# Designing a minibinder for a tetratricopeptide repeat protein

A tryptophan stands out on the helical face of this target, a tetratricopeptide repeat protein from Actinomycetes. On one side of it lies a cluster of aromatic residues, and on the other a helix bearing serines and alanines, with arginines scattered around the site. The structures shown here and all claims about binding came from computer prediction, not from experiment.

Target sequence: MIQGQDCSFDSSGNDPGRPHGDVYDWFQRGSRLLKEGSPAAAAALLERAAEAEPESRSIREALARAQFNSRQYARAVDSFRLIVAANPTEDYAYFGLGLSLWRTGDMEAAQEPLAIAVAMRPDQRHYVSALNSVRATLRARRAS

Starting minibinder sequence: MTEKEELIERLAELMGPEMAAALVEGHEGLEPEEVKPMAPFMTPEEAETFRAIIAILSRERNQ

The two are predicted to dock like this:
């Protein structure tokens, strides 16, 4: 009696090494759509890829950027939080988390992930500049 | 209106005036190569516009 596996493990249709895999096709096409300036379409494909391989950092990074560039900032926050939780040394994901929080308007919350990115890579001047921009905006809001 | 002023206004249309002003102010001392890593967090038009502004500011500092 065959039991205990769903259709995603059917050996007849899912060879992980074959060039035509649903997850690899979705990732490749989603990444191309993102480069070509179609981030909403990219996010749709990359969400499917992330469902198929939820532990893939590269898929989730592409998804987070696609969500960001299609103005799904709250979803991008969630995606970047998952990346940093699993990869606490990933300075780029802390930077992305901070920018995503900035785009939601939660600049108070954006400070900590940006500061972490700066602390990890103080040589990356765009990290420092982003943190300074958020802090300057917060100071300007409090002065009004 | 100067080319720089037009580009800043365009960036403000693309991402909102507060964020555009904050990004320009926070990065105005950088070179265009130093802001390239921002591009994955921008649409292609936002990235091109932002880098063009930074390039103008860089030329102004070097004169």
């Amino acid at each position: 009696m065959i039991q205990g596996q769903d259709c995603s493990f059917d050996s007849s249709g899912n060879d992980p090494g074959r060039p035509h895999g649903d997850v690899y096709d979705w990732f490749q096409r989603g990444s191309r759509l993102l480069k070509e300036g179609s981030p909403a379409a990219a996010a749709a494909l990359l969400e499917r890829a992330a469902e198929a391989e939820p532990e893939s950092r590269s898929i989730r990074e592409a998804l987070a950027r696609a969500q960001f560039n299609s103005r799904q900032y709250a979803r991008a926050v969630d995606s970047f939080r998952l990346i940093v939780a699993a990869n606490p040394t990933e300075d780029y994901a802390y930077f992305g988390l901070g920018l995503s929080l900035w785009r939601t308007g939660d600049m108070e919350a954006a400070q900590e992930p940006l500061a972490i990115a700066v602390a990890m890579r103080p040589d990356q001047r765009h990290y420092v500049s982003a943190l300074n921009s958020v802090r300057a905006t917060l100071r300007a809001r409090r002065a009004s | 209106m100067t080319e720089k002023e037009e580009l800043i206004e365009r960036l403000a249309e693309l991402m909102g005036p507060e964020m555009a002003a904050a990004l320009v102010e926070g990065h105005e001392g950088l070179e265009p190569e130093e802001v390239k890593p921002m591009a994955p967090f921008m649409t292609p038009e936002e990235a091109e516009t932002f880098r063009a502004i930074i390039a103008i500011l860089s030329r102004e500092r070097n004169q």

In the starting model, the binder's second helix lay along target Trp102, Ser129 and Ser133. Its third helix met target Arg125 and His126, the following loop reached the aromatic cluster, and its fourth helix approached target Arg103. Each design below carried one edit to the binder and was compared with the parent, meaning the best design up to that point.

## Design 1: Met19 to Leu

Binder Met19 packed against target Trp102 and Arg103. With leucine in its place, the design was a poorer predicted binder. Leucine kept both partners, so the contacts alone did not explain the loss, although its shorter, branched side chain may have fitted less comfortably.

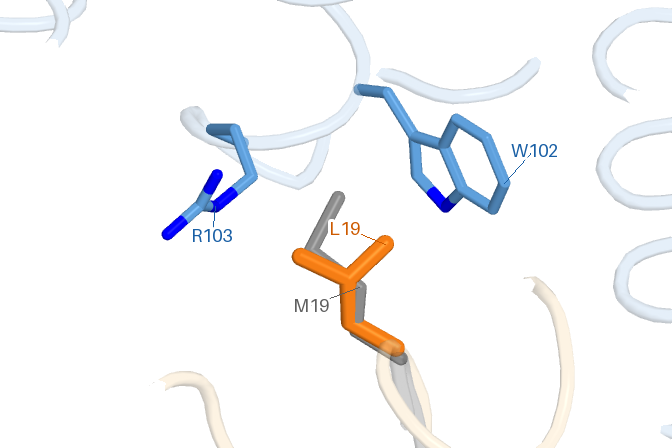
Met19 to Leu beside target Trp102 and Arg103, with the old side chain in gray, the new one in orange and target residues in blue. In every panel, a dashed line is a polar contact in that particular model; the text goes by what most predictions agree on, which may be fewer bonds.

## Design 2: Glu46 to His

Glu46, in the binder's fourth helix, formed a salt bridge with target Arg103. Histidine brought a large predicted loss, and the complex could not be modelled with confidence. Being mostly uncharged, histidine probably could not replace the carboxylate that paired with the arginine.

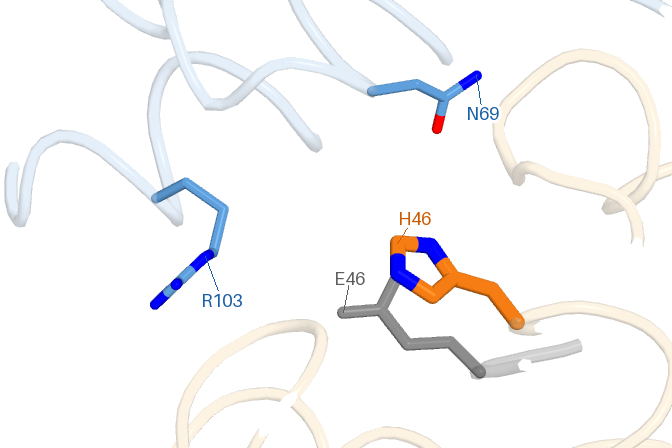
Glu46 to His, with target Asn69 and Arg103.

## Design 3: Met19 to Lys

Lysine was next tried in place of the methionine resting on target Trp102 and Arg103. This edit was predicted to be beneficial, and the design became the parent.

Lys19 kept both contacts. Elsewhere, binder Met38 gained packing against target Leu99 and the Phe41 backbone formed a hydrogen bond with target Arg103, while binder Ala22 lost touch with the tryptophan. Lysine, like methionine and unlike leucine, is long and unbranched, which may suit this surface. Its amine might also interact favorably with the tryptophan ring, despite the nearby arginine.

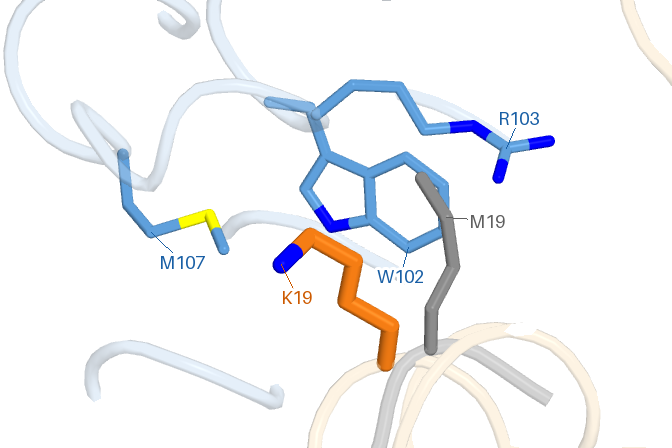
Met19 to Lys among target Trp102, Arg103 and Met107.

## Design 4: Glu46 to Gln

This edit exchanged the salt-bridge partner of target Arg103 for its neutral amide. The design ranked far worse. Gln46 held no stable contact with the target, the hydrogen bond from the binder's Phe41 backbone disappeared, and binder Lys19 sat near the like-charged target Arg141. Because glutamine nearly matches glutamate in shape, the missing charge was the likely cause.

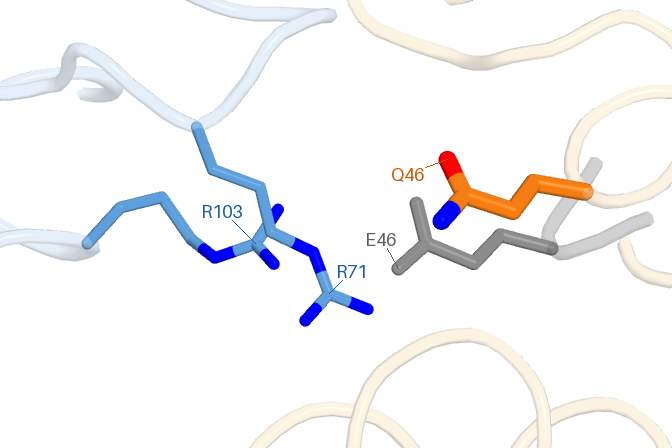
Glu46 to Gln, with target Arg71 and Arg103.

## Design 5: Gly29 to Asp

Gly29, in the loop after the binder's second helix, only grazed target Arg125. Aspartate was predicted to be strongly deleterious, and no reliable binding pose emerged. An acid beside an arginine might seem attractive, but the loop may have needed a backbone conformation that glycine adopts more easily.

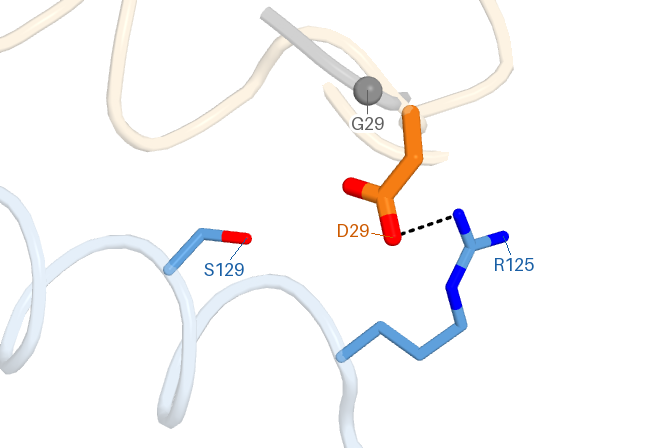
Gly29 to Asp near target Arg125 and Ser129.

## Design 6: Phe41 to Val

Binder Phe41 sat in a pocket formed by target Phe68, Phe80, Tyr92, Phe95, Gly96 and Leu99, with its backbone hydrogen-bonded to Arg103. A large predicted loss followed the edit to valine, and the binder's placement became uncertain. Valine is hydrophobic but much smaller, so it presumably left the aromatic pocket largely empty.

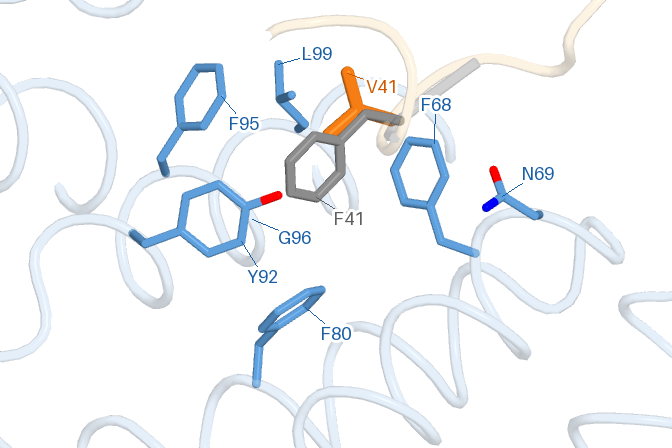
Phe41 to Val, laid onto the parent's pose among target Phe68, Phe80, Tyr92, Phe95 and Leu99.

## Design 7: Pro37 to Phe

Pro37, in the binder's third helix, rested against target His126. The phenylalanine design was a much poorer predicted binder, with no trustworthy pose. The larger ring may have crowded the histidine, or the helix may have depended on proline for its local shape.

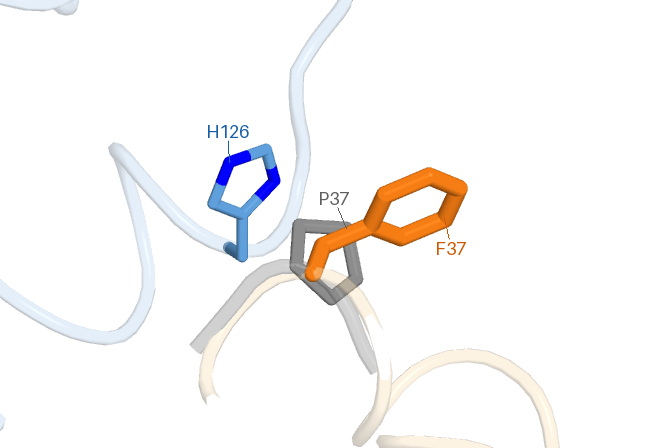
Pro37 to Phe, laid onto the parent's pose beside target His126.

## Design 8: Pro40 to Phe

Binder Pro40, just before the pocket-filling phenylalanine, made a backbone hydrogen bond with target Asn69. Putting phenylalanine here made the design rank far worse, and its docking was left unresolved. Proline restricts backbone rotation and may have held the loop in a shape that directed Phe41 into its pocket.

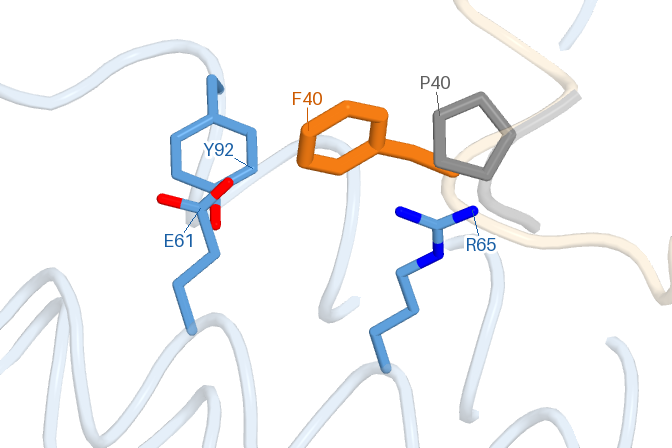
Pro40 to Phe, with target Glu61, Arg65 and Tyr92.

## Design 9: Ala22 to Gly

Ala22, in the binder's second helix, packed against target Ser133 and Thr137 and made a backbone hydrogen bond with the serine. Removing its methyl group gave a predicted gain, and this design, which retained Lys19, became the parent.

Gly22 kept the hydrogen bond. Binder Glu28 gained hydrogen bonds with target Arg125 and Asn132, while binder His27 and Met38 lost some packing. Glycine usually destabilizes a helix, but here it may have let the binder settle more closely against the target.

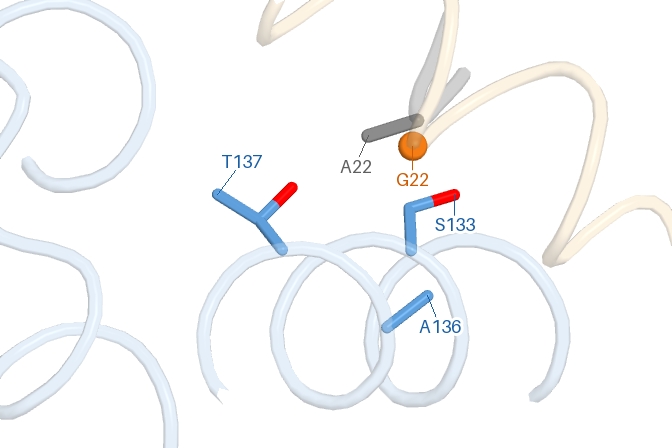
Ala22 to Gly opposite target Ser133, Ala136 and Thr137.

## Design 10: Gly26 to Tyr

One helical turn farther along, the backbone of binder Gly26 was hydrogen-bonded to target Ser129. Tyrosine was predicted to be highly deleterious, and no dependable complex was obtained. With the two helices so close, there was probably no room for a side chain.

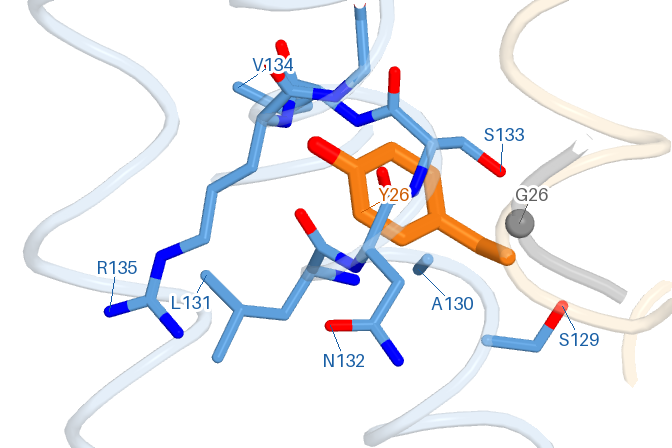
Gly26 to Tyr, laid onto the parent's pose against the target segment from Ser129 to Ala136.

## Design 11: Glu28 to Pro

Binder Glu28 packed against target Val128 and Asn132, hydrogen-bonded to that asparagine, and bonded through its backbone to target Arg125. Proline caused a large predicted loss and left the pose in doubt. It lacks both a polar side chain and a backbone amide hydrogen, so it may have removed contacts and distorted the end of the helix.

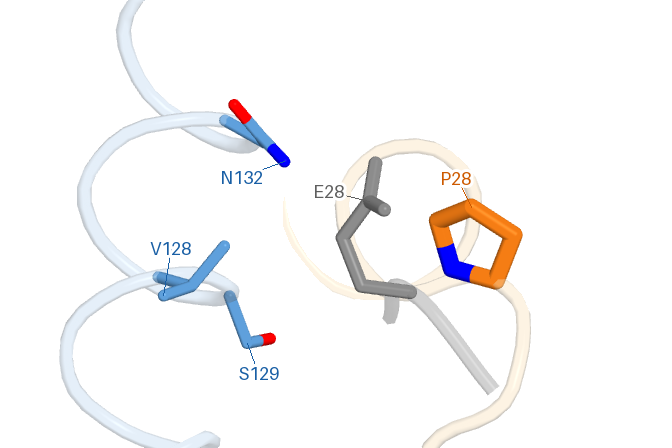
Glu28 to Pro, laid onto the parent's pose near target Val128, Ser129 and Asn132.

## Design 12: Glu18 to Asp

Glu18, early in the binder's second helix, touched target Thr137 and formed a salt bridge with Arg141. Shortening it to aspartate was predicted to be neutral, and the parent was retained. Asp18 preserved both interactions and also packed against the arginine. Binder His27 gained contacts while Glu28 and Gly29 lost hydrogen bonds. Either acid could apparently reach this arginine.

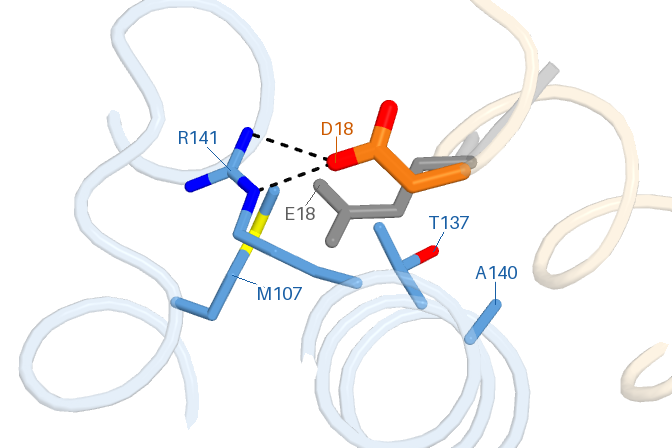
Glu18 to Asp, with target Met107, Thr137, Ala140 and Arg141.

## Design 13: Leu30 to Lys

Leu30, in a binder loop, lay against target Arg125 and Ser129. The lysine design ranked far worse. Its positive charge sat close to Arg125, and binder Glu28 lost its hydrogen bonds to the target. Leucine could pack along the arginine without an electrostatic penalty, whereas lysine was probably repelled.

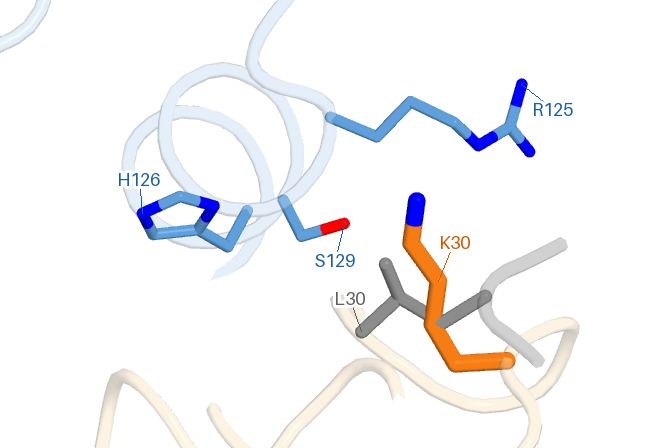
Leu30 to Lys beside target Arg125, His126 and Ser129.

## Design 14: Glu46 to Asp

Here the binder glutamate paired with target Arg103 was shortened while its charge was kept. The result was a much poorer predicted binder. Asp46 made no lasting target contact, and hydrogen bonds from binder Glu28 and Phe41 were lost. Together with the histidine and glutamine designs, this suggested that the position needed both negative charge and the reach of glutamate.

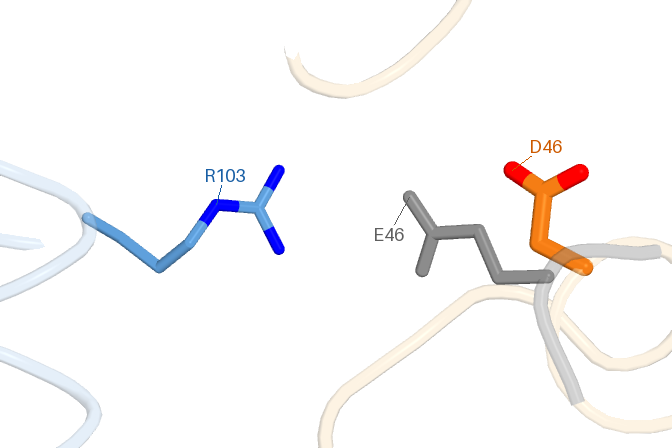
Glu46 to Asp opposite target Arg103.

## Design 15: Gly26 to Asn

Asparagine replaced the binder glycine whose backbone bonded to target Ser129. The predicted loss was large, and the binder could not be placed reliably. Asparagine is much smaller than tyrosine, so the loss with both suggested that even a modest side chain obstructed the approach of the helices.

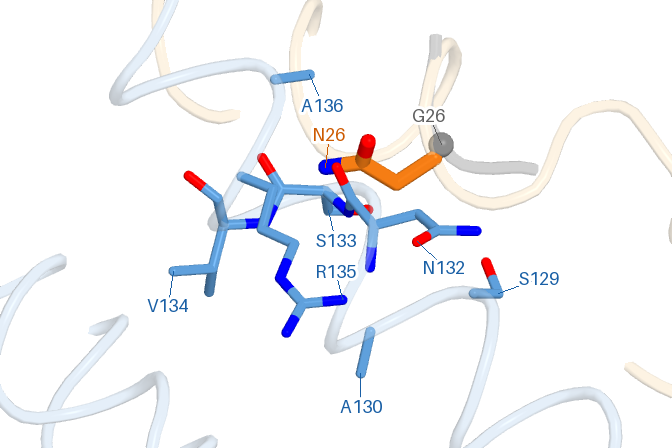
Gly26 to Asn, laid onto the parent's pose near target Ser129, Asn132, Ser133 and Ala136.

## Design 16: His27 to Phe

In the parent, binder His27 made only slight contact with target Ser129. The phenylalanine design was a better predicted binder and became the parent, carrying Lys19 and Gly22 with it.

Phe27 packed against target His126, Ser129 and Ala130. Binder Met38 shifted from His126 back to target Phe95 and Leu99, while binder Glu28 lost its hydrogen bonds. The larger, nonpolar ring probably filled this patch better, outweighing the lost polar contacts.

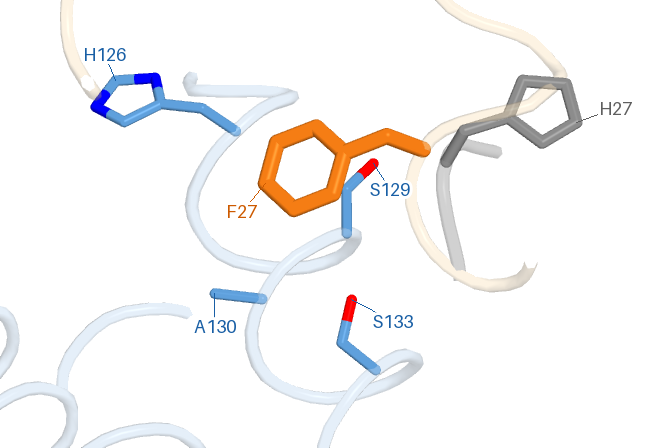
His27 to Phe among target His126, Ser129, Ala130 and Ser133.

## Design 17: Gly22 to Lys

Binder Gly22 met target Ser133 through a backbone hydrogen bond. Lysine at this position was predicted to be severely deleterious, and no convincing pose was found. Glycine had already ranked above alanine, so the series pointed to a tight space that favored the smallest residue.

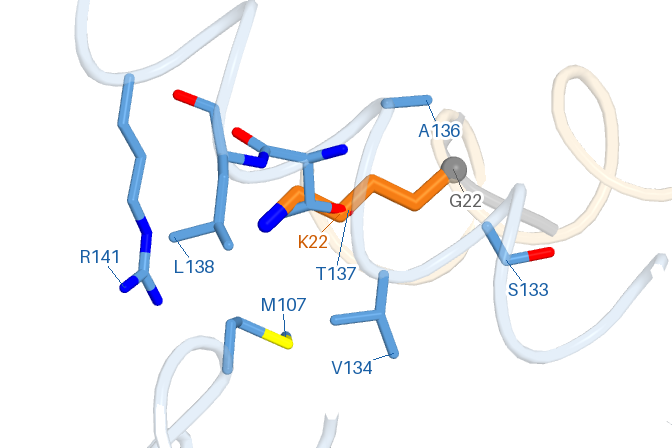
Gly22 to Lys, laid onto the parent's pose near target Met107, Ser133, Thr137 and Arg141.

## Design 18: Phe27 to Asn

The binder ring lying on target His126, Ser129 and Ala130 was exchanged for a small amide. This design ranked far worse. Asn27 hydrogen-bonded to target Ser129 and Ser133 but no longer packed against His126 or Ala130. Binder Gly22 lost its hydrogen bond, and Glu25 lost its salt bridge with target Arg139. The new polar contacts apparently could not make up for the ring's packing.

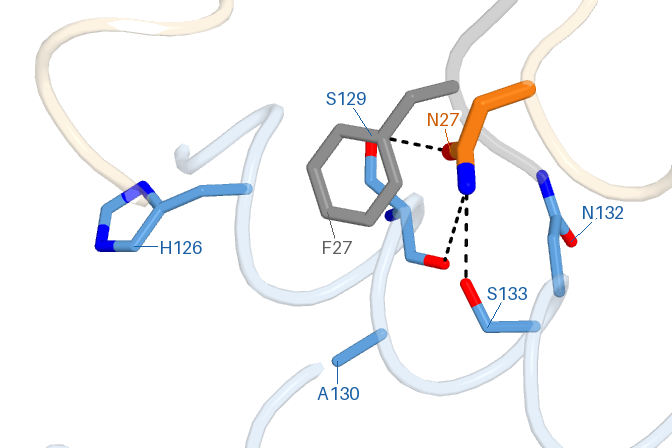
Phe27 to Asn, with target His126, Ser129, Ala130, Asn132 and Ser133.

## Design 19: Phe27 to Tyr

This edit added a hydroxyl to the binder ring that covered target His126, Ser129 and Ala130. It gave a predicted loss, milder than that with asparagine. Tyr27 kept the packing and hydrogen-bonded to the His126 backbone, while binder Glu18 lost contact with target Thr137. Accommodating the hydroxyl may have cost more than its bond returned, consistent with a preference for a nonpolar ring.

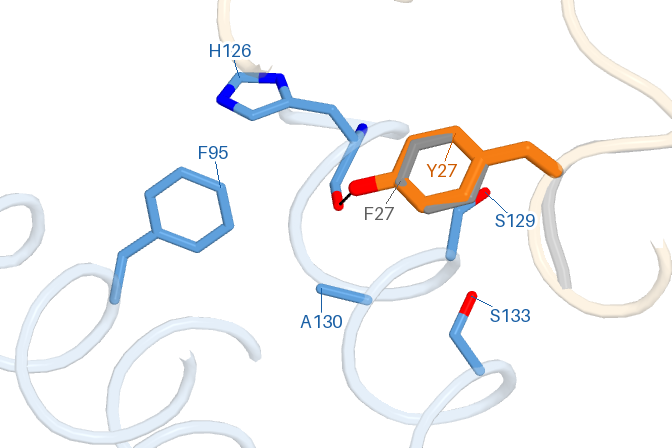
Phe27 to Tyr, with target Phe95, His126, Ser129, Ala130 and Ser133.

## What the target wants from a binder

The best design was design 16, which combined Met19 to Lys, Ala22 to Gly and His27 to Phe. It ranked far better than the starting design, and its interface was predicted with confidence.

Final sequence: MTEKEELIERLAELMGPEKAAGLVEGFEGLEPEEVKPMAPFMTPEEAETFRAIIAILSRERNQ

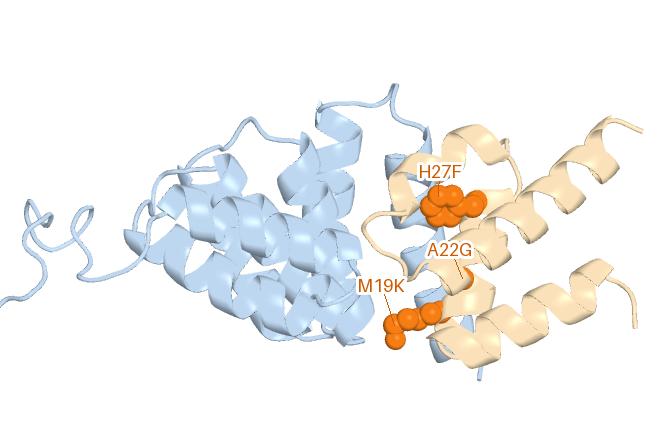
The final complex, with the target in pale blue, the binder in pale orange and the side chains that differ from the start as orange spheres.

The predictions favored phenylalanine at binder position 41, filling the target's aromatic pocket, and at position 27, covering target His126, Ser129 and Ala130. They favored glycine at positions 22 and 26, where the binder's backbone met the target's serines, and a long, unbranched side chain at position 19, with lysine the best of those tried against target Trp102.

The target's arginines differed in their predicted demands. Arg103 called for glutamate at binder position 46, Arg141 accepted either acid at position 18, and Arg125 was better matched by leucine than by lysine at position 30.

The predictions argued against adding bulk between the closely packed helices, shrinking either phenylalanine, or making position 27 more polar, even for an extra hydrogen bond. They also favored keeping binder Gly29, Pro37 and Pro40 and avoiding proline at position 28, although only one substitution was tried at each of these sites.